# Substitutions in a nanobody designed against a Rhizobacter Hpt domain

The starting design was a 125-residue nanobody (VHH) set against the helices of an Hpt domain-containing protein from an unclassified Rhizobacter. All structures and binding outcomes here were predicted computationally, and none was measured in an assay.

Target: MNFPKVTFDTRRALADFDGDADSIAKVLLAFLEDLDTGRTALEDAPARGRAAYAAVLHELANSLESIWCFDAGRRVREIERSCHGGEVLDTVLVQHEVTQLLEAAADGAREWLRQRFS

Starting design: QVQLQESGGGLVQPGGSLRLSCAASGLISDNAIMGWFRQAPGKEREFVAMIYWGRKYTDYADSVKGRFTISRDNGKNTVYLQMDSLKPEDTAVYYCAANELGNNFDSEGEPNLSWGQGTQVTVSS

Here is the predicted structure of the unmutated complex.
Amino acid sequence: MNFPKVTFDTRRALADFDGDADSIAKVLLAFLEDLDTGRTALEDAPARGRAAYAAVLHELANSLESIWCFDAGRRVREIERSCHGGEVLDTVLVQHEVTQLLEAAADGAREWLRQRFS
Amino acid sequence: QVQLQESGGGLVQPGGSLRLSCAASGLISDNAIMGWFRQAPGKEREFVAMIYWGRKYTDYADSVKGRFTISRDNGKNTVYLQMDSLKPEDTAVYYCAANELGNNFDSEGEPNLSWGQGTQVTVSS
């Protein structure tokens, strides 16, 4: 590896579900199953205007937090807030960063799921 | 613990194919993980492939991606490993394994895998 920039908060995930690894796995699987939809939404959102873009960023931040990737979720939420505040966004740079955060989170989820079979 | 029985191993030439089966007794959880490991002589046992029983999610070791496919039977407690484009490096005893998350974990919350007896796969000219 890999230089991970997105961390899956394993301790928090276990605490939230009282050690129920099955429930954690279900959450991670749901995120991975929806990943293509989220990537497509992110890709299309800038062309649909600032409000639509902010809405997609909002949902992506929620998705990242739902899998305990809090640093990544916080970062996407900061970008969402900039969008609401009317700040000028470098769309190319933002798209790249948010995509990298999603891919790193997905990699972490896949690693967790494989480690349950070891 | 669930009991696992492998079948389908054998001798095959390089480039050939084999299909392994693993029948599980008493496995009914949609949250179960089933899959395959292999162990070559003198080497550590290594992960090959896994499937979440109630889901489409699968994962593979890099060394077998694109050549091996894991699947399950609708209506039976059976998983399959289709092995195509076999290489001499694939020669090993293949073990079926299962992790019934929520039913078979130790006091530390670690997975406790059930294992089959193994089936020999030999890829040789």

Numbering is sequential along each chain and follows no antibody scheme. Binder Ile33, Phe37, Phe47, Met50, Ala97 and Leu113 surrounded target Phe117. In CDR2, Tyr52 and Tyr57 covered target Leu29 and Leu113, while Arg55 and Asp59 formed salt bridges with target Glu33 and Arg114, respectively. CDR3 lay against target Arg116. Each variant was built from, and compared with, the best design so far, called the template.

1. The binder was changed by Y57W, N99D and G109A, with no net effect on predicted binding. Trp57 kept the tyrosine's hydrophobic contacts. In CDR3, Asp99 gained a salt bridge with target Arg116 but approached the like-charged target Asp22, and Ala109 lost a backbone hydrogen bond to Arg116. The pose shifted, and gains and losses may have cancelled.

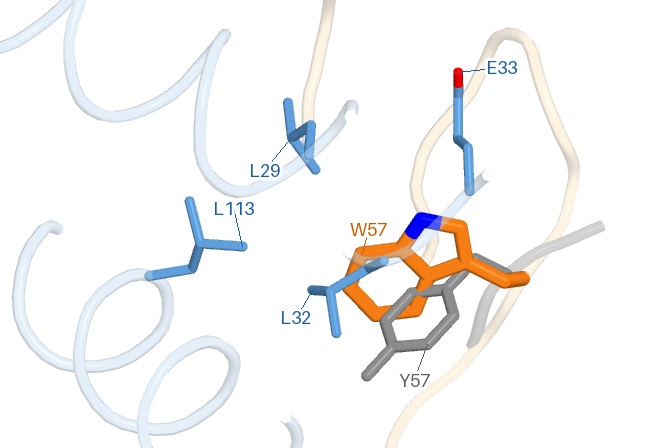
Y57W near target Leu29, Leu32 and Leu113, with the old binder overlaid on the new pose (old side chain gray, new orange, target blue). Dashes in these pictures mark polar contacts in a single prediction; the text goes by what most predictions agree on, which may be fewer bonds.

2. Introducing Y52Q, Y57K and P111I greatly decreased predicted affinity, and the binder could not be placed reliably. Polar side chains replaced both tyrosines covering target Leu29 and Leu113, which plausibly undermined this hydrophobic contact. Losing CDR3 Pro111 beside target Arg116 may also have mattered.

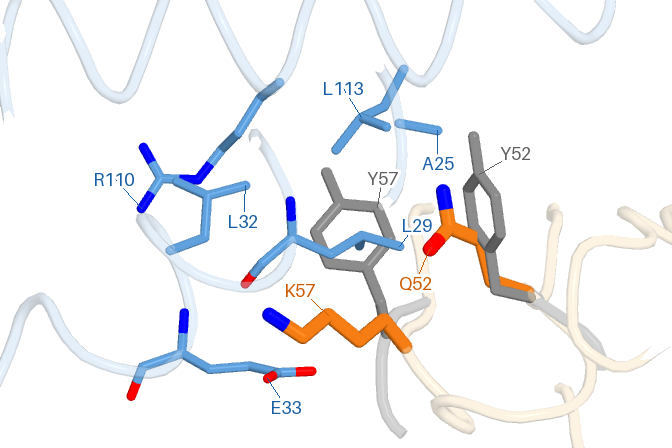
Y57K and Y52Q near target Leu29, Leu32 and Leu113, overlaid on the earlier pose.

3. Swapping in D59S, A97S and G102N left a much weaker predicted binder with no dependable binding position. Serine could not reproduce the salt bridge from Asp59 to target Arg114, and Ser97 introduced a hydroxyl where alanine had met target Phe117. Either seemed a likelier cause than replacing the peripheral Gly102.

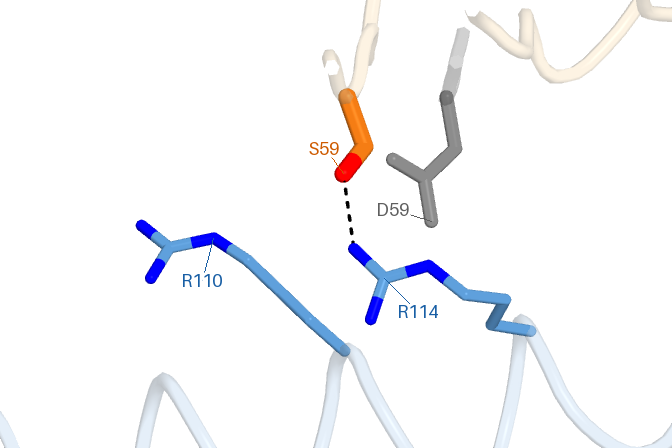
D59S with target Arg110 and Arg114.

4. In the N31D and Y57F variant, predicted recognition of the target was poorer than in the template. In CDR1, Asp31 exchanged contact with target Asp22 for a salt bridge with Lys26. Phe57 kept its leucine contacts and added target Arg110. These contacts did not explain the decline.

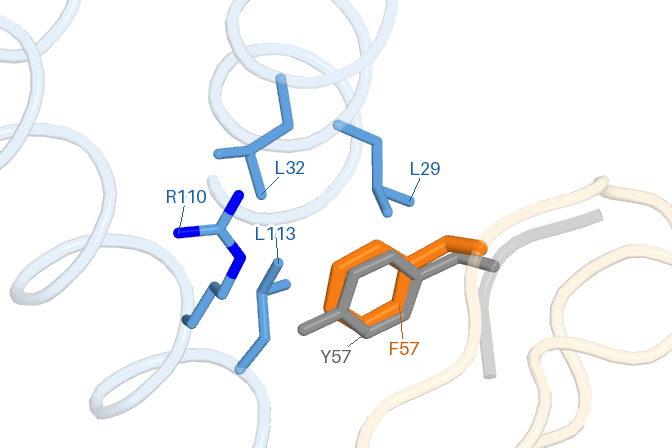
Y57F with target Leu29, Leu32, Arg110 and Leu113.

5. Relative to the template, N31D, K56S and G102L made a better predicted binder. Asp31 again paired with target Lys26, despite lying near Asp22. Leu102 rested against target Ala21 and Asp22, where glycine had offered little surface, and position 56 made no persistent contact before or after. Since N31D also occurred in variant 4, the other substitutions probably contributed. This variant became the template.

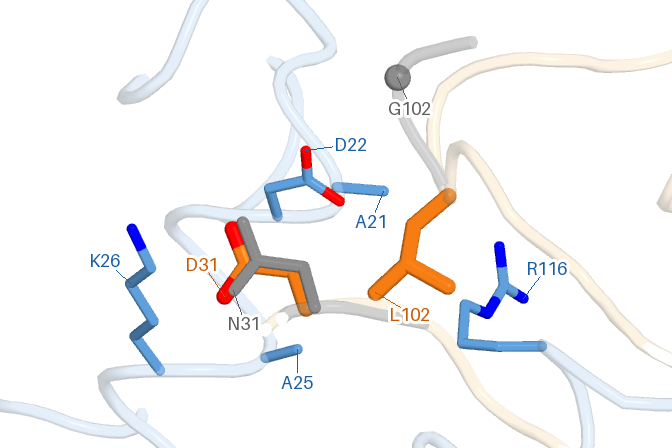
G102L and N31D near target Ala21, Asp22 and Lys26, with the old binder overlaid on the new pose.

6. The binder was changed by M50L and A97M. Predicted binding was severely impaired, and no reliable complex emerged. Met50 had contacted target Leu113, Arg114 and Phe117, and Ala97 also bordered Phe117. A branched leucine and a much longer methionine may have distorted the pocket for that ring.

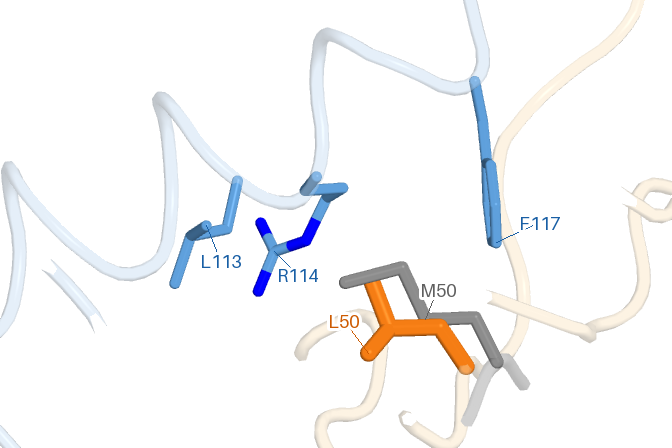
M50L with target Leu113, Arg114 and Phe117.

7. Introducing R55G, N104G and F105P increased predicted affinity. Gly55 gave up the salt bridge with target Glu33, while Gly104 and Pro105 only brushed the target loop around Asp20. The pose shifted, bringing binder Ile33 against target Leu29 and Tyr52 against Glu33, and relieving the like-charge contact between Asp31 and target Asp22. Altered loop geometry may have allowed this better fit. The variant became the template.

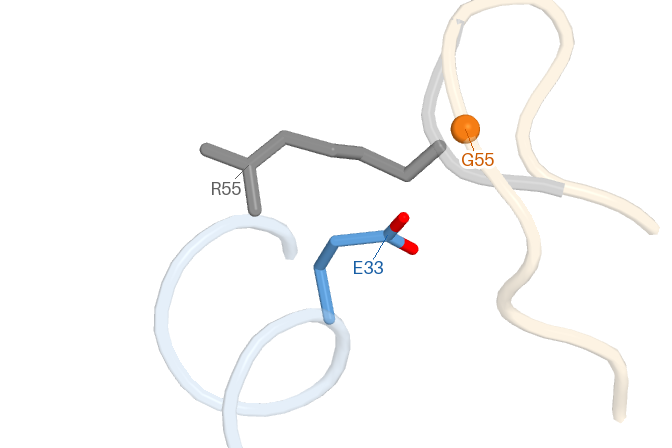
R55G near target Glu33, with the old binder overlaid on the new pose.

8. Swapping in D59E, N99H and L101N left a much weaker predicted binder. Glu59 preserved the salt bridge with target Arg114, but His99 lost the hydrogen bond to the backbone of target Arg116. Leu101 had spanned target Asp22, Ala25, Lys26 and Arg116, whereas the polar Asn101 reached only Asp22. Binder Tyr60 also lost its backbone hydrogen bond to Arg114. The CDR3 losses were a plausible cause.

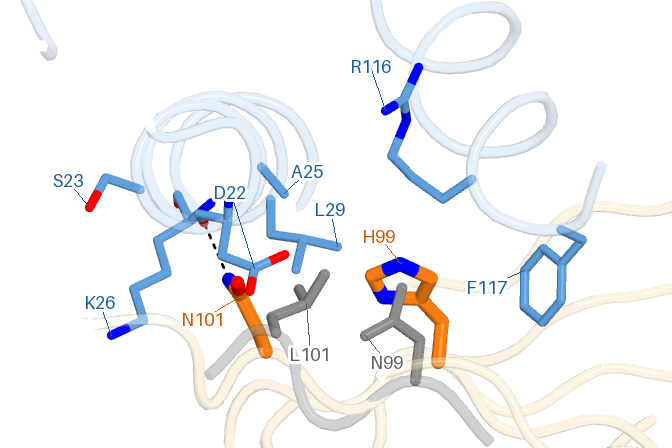
L101N and N99H with target Asp22, Ala25, Lys26, Arg116 and Phe117.

9. In the D106K and L113V variant, predicted recognition improved over the template. Binder Val113 still touched target Phe117. Lys106 lost a backbone hydrogen bond to target Asp18, while binder Glu108 gained contact with Gly19. Reversing a negative charge near this acidic loop may have helped, although neither substitution was tested alone. This variant became the template.

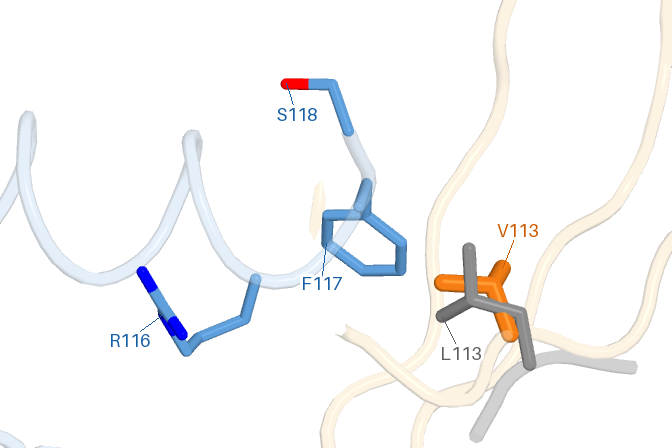
Binder L113V with target Arg116, Phe117 and Ser118.

10. Relative to the template, D31N and I33R made a far poorer predicted binder. Neutral Asn31 lost the salt bridge with target Lys26. Arg33 hydrogen-bonded to the backbone of target Leu113 and Arg116, but placed a charge between the hydrophobic Leu29 and Phe117, a probable penalty. Binder Asn99 and Leu101 also lost their earlier hydrogen bonds.

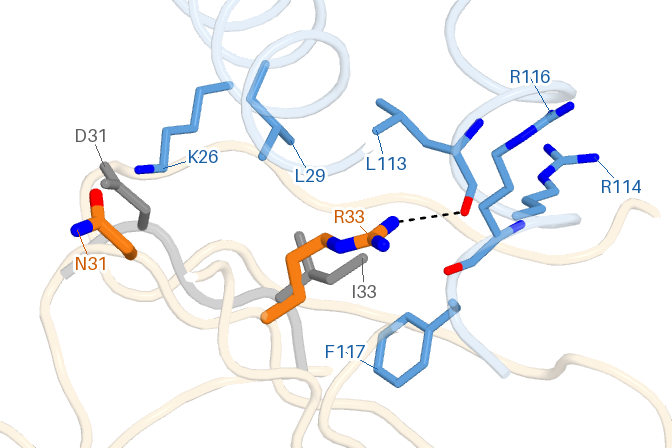
I33R and D31N with target Lys26, Leu29, Leu113, Arg116 and Phe117.

11. The binder was changed by D31N and L101Y, and a large impairment of predicted binding followed. The salt bridge to target Lys26 was again lost. Tyr101 held none of the leucine's contacts, and binder Leu102 and Asn103 lost their backbone hydrogen bonds to target Asp22. The ring was perhaps too bulky for this site, displacing the adjoining loop.

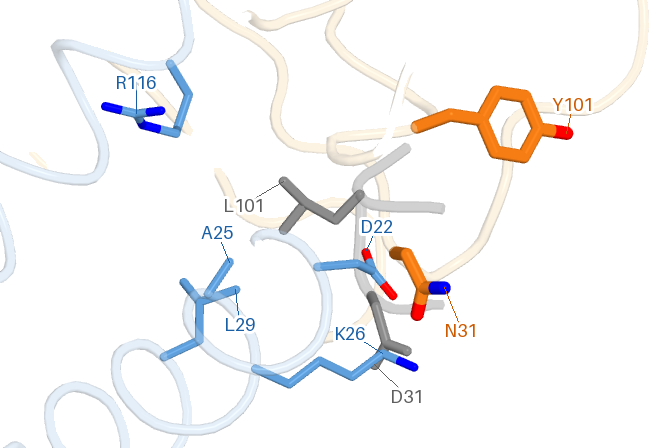
L101Y and D31N with target Asp22, Ala25, Lys26 and Arg116.

12. Introducing D31N, Y57L and D59Q decreased predicted affinity. The salt bridges to target Lys26 and Arg114 both disappeared, although Gln59 hydrogen-bonded to Arg114 and the backbone of Arg110. Leu57 kept target Leu32 but lost Arg110. Neutral amides appeared to replace the carboxylates incompletely.

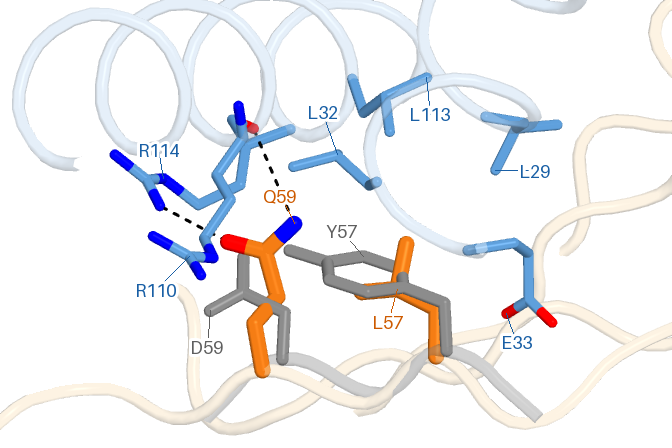
Y57L and D59Q with target Leu32, Glu33, Arg110 and Arg114.

13. Swapping in Y57Q and G109K left an about equally good predicted binder. Gln57 kept the contact with target Leu32 and the backbone hydrogen bond to Glu33, and added a hydrogen bond to the Leu32 backbone. Position 109 remained clear of the target. This template evidently did not require a ring at position 57.

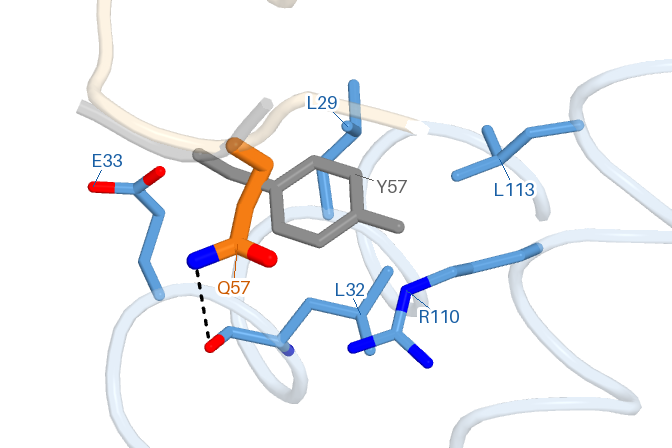
Y57Q with target Leu32, Glu33 and Arg110.

14. In the I33L, A97I and N103D variant, predicted recognition was poorer than in the template. Leu33 added contact with target Leu113, Ile97 still met Phe117, and Asp103 traded a backbone hydrogen bond to target Asp22 for a salt bridge with Lys26. However, binder Leu102, Glu108 and Pro111 lost contacts. Crowding around Phe117 or added charge near Asp22 may have unsettled CDR3.

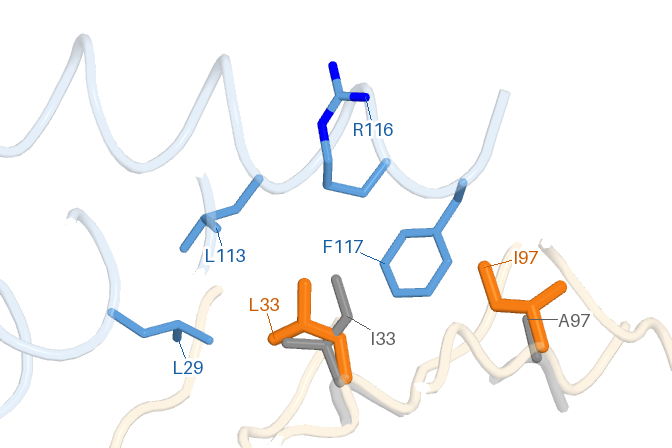
I33L and A97I with target Leu29, Leu113, Arg116 and Phe117.

15. Relative to the template, Y57F and E108G made a roughly equivalent predicted binder. Phe57 added contacts with target Leu29 and Leu113, and binder Asp59 gained a salt bridge with Arg110. Gly108 lost contact with target Leu14 and Gly19, including a backbone hydrogen bond. These effects may have balanced, or both may have been small.

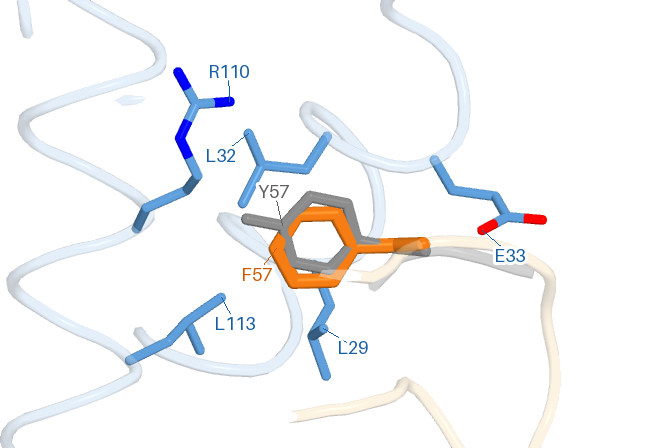
Y57F with target Leu29, Leu32, Arg110 and Leu113.

16. The binder was changed by D31Q, Y52W and D59F. What followed was a large impairment of predicted binding. Trp52 kept the tyrosine's contacts and added target Ala30, but Gln31 and Phe59 could not form salt bridges with target Lys26 and Arg114. Binder Met50 and Tyr60 also released Arg114. As in variant 12, losing both carboxylates was a likely cause.

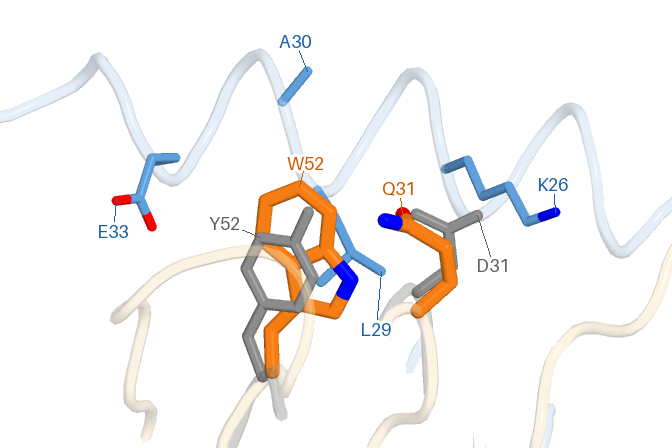
Y52W and D31Q with target Lys26, Leu29, Ala30 and Glu33.

17. Introducing L102M and G104E left predicted affinity essentially unchanged. Met102 and neighbouring Asn103 lost their backbone hydrogen bonds to target Asp22, and Glu104 made no persistent contact. Those bonds therefore seemed dispensable, suggesting that their loss alone did not explain variant 11.

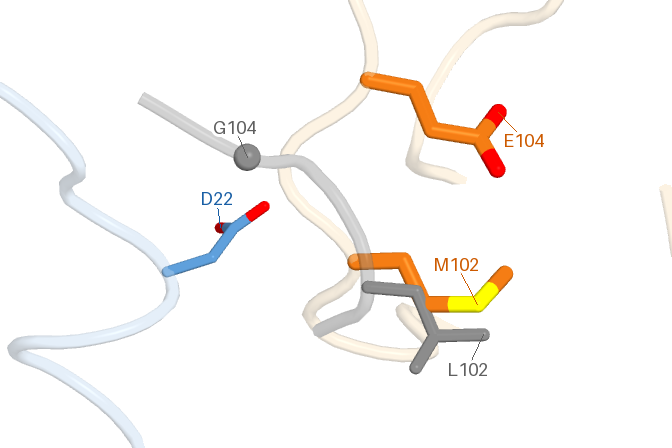
G104E and L102M near target Asp22, with the old binder overlaid on the new pose.

18. Swapping in M34I, S56P and N103G left a binder of similar predicted strength. Position 34 still only grazed target Phe117. Pro56 lost the serine's hydrogen bonds to target Glu33 but stayed against it. Gly103 kept the hydrogen bond to target Asp22, which used the binder backbone and needed no side chain.

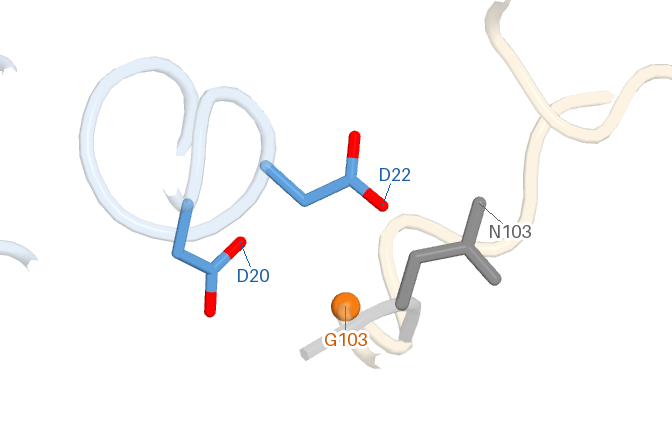
N103G with target Asp20 and Asp22.

The best design was variant 9, carrying N31D, R55G, K56S, G102L, N104G, F105P, D106K and L113V. Its predicted binding was far better than that of the starting design, and its interface was modelled with confidence.

Final design: QVQLQESGGGLVQPGGSLRLSCAASGLISDDAIMGWFRQAPGKEREFVAMIYWGGSYTDYADSVKGRFTISRDNGKNTVYLQMDSLKPEDTAVYYCAANELLNGPKSEGEPNVSWGQGTQVTVSS

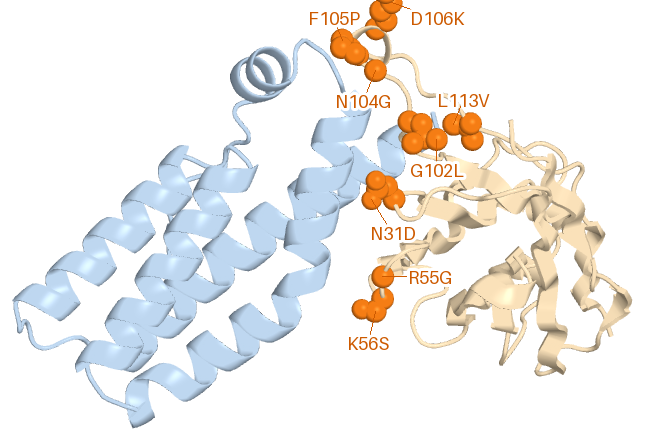
The final complex, with the target pale blue, the binder pale orange and side chains differing from the start as orange spheres.

Because substitutions were always combined, preferences at single positions remained inferences. The predictions favored a hydrophobic pocket for target Phe117, formed by binder Ile33, Phe37, Met50, a small Ala97 and Val113. They also favored Tyr52 over target Leu29, and a medium-sized aliphatic Leu101 against target Ala25 and Lys26. At the edges, they favored Asp31 opposite target Lys26 and Asp59 opposite Arg114, with Asn99 hydrogen-bonding to the Arg116 backbone.

Gains came with changes around binder positions 55 and 56 and in the CDR3 stretch from 102 to 106, which faced the acidic target surface from Asp18 to Asp22. Position 57 accepted aromatic residues or glutamine in some combinations, and positions 102 to 104, 108 and 109 also tolerated change. The predictions argued against removing the carboxylate at 31 or 59, placing charge or extra bulk in the Phe117 pocket, and replacing Leu101 with a polar or large aromatic side chain.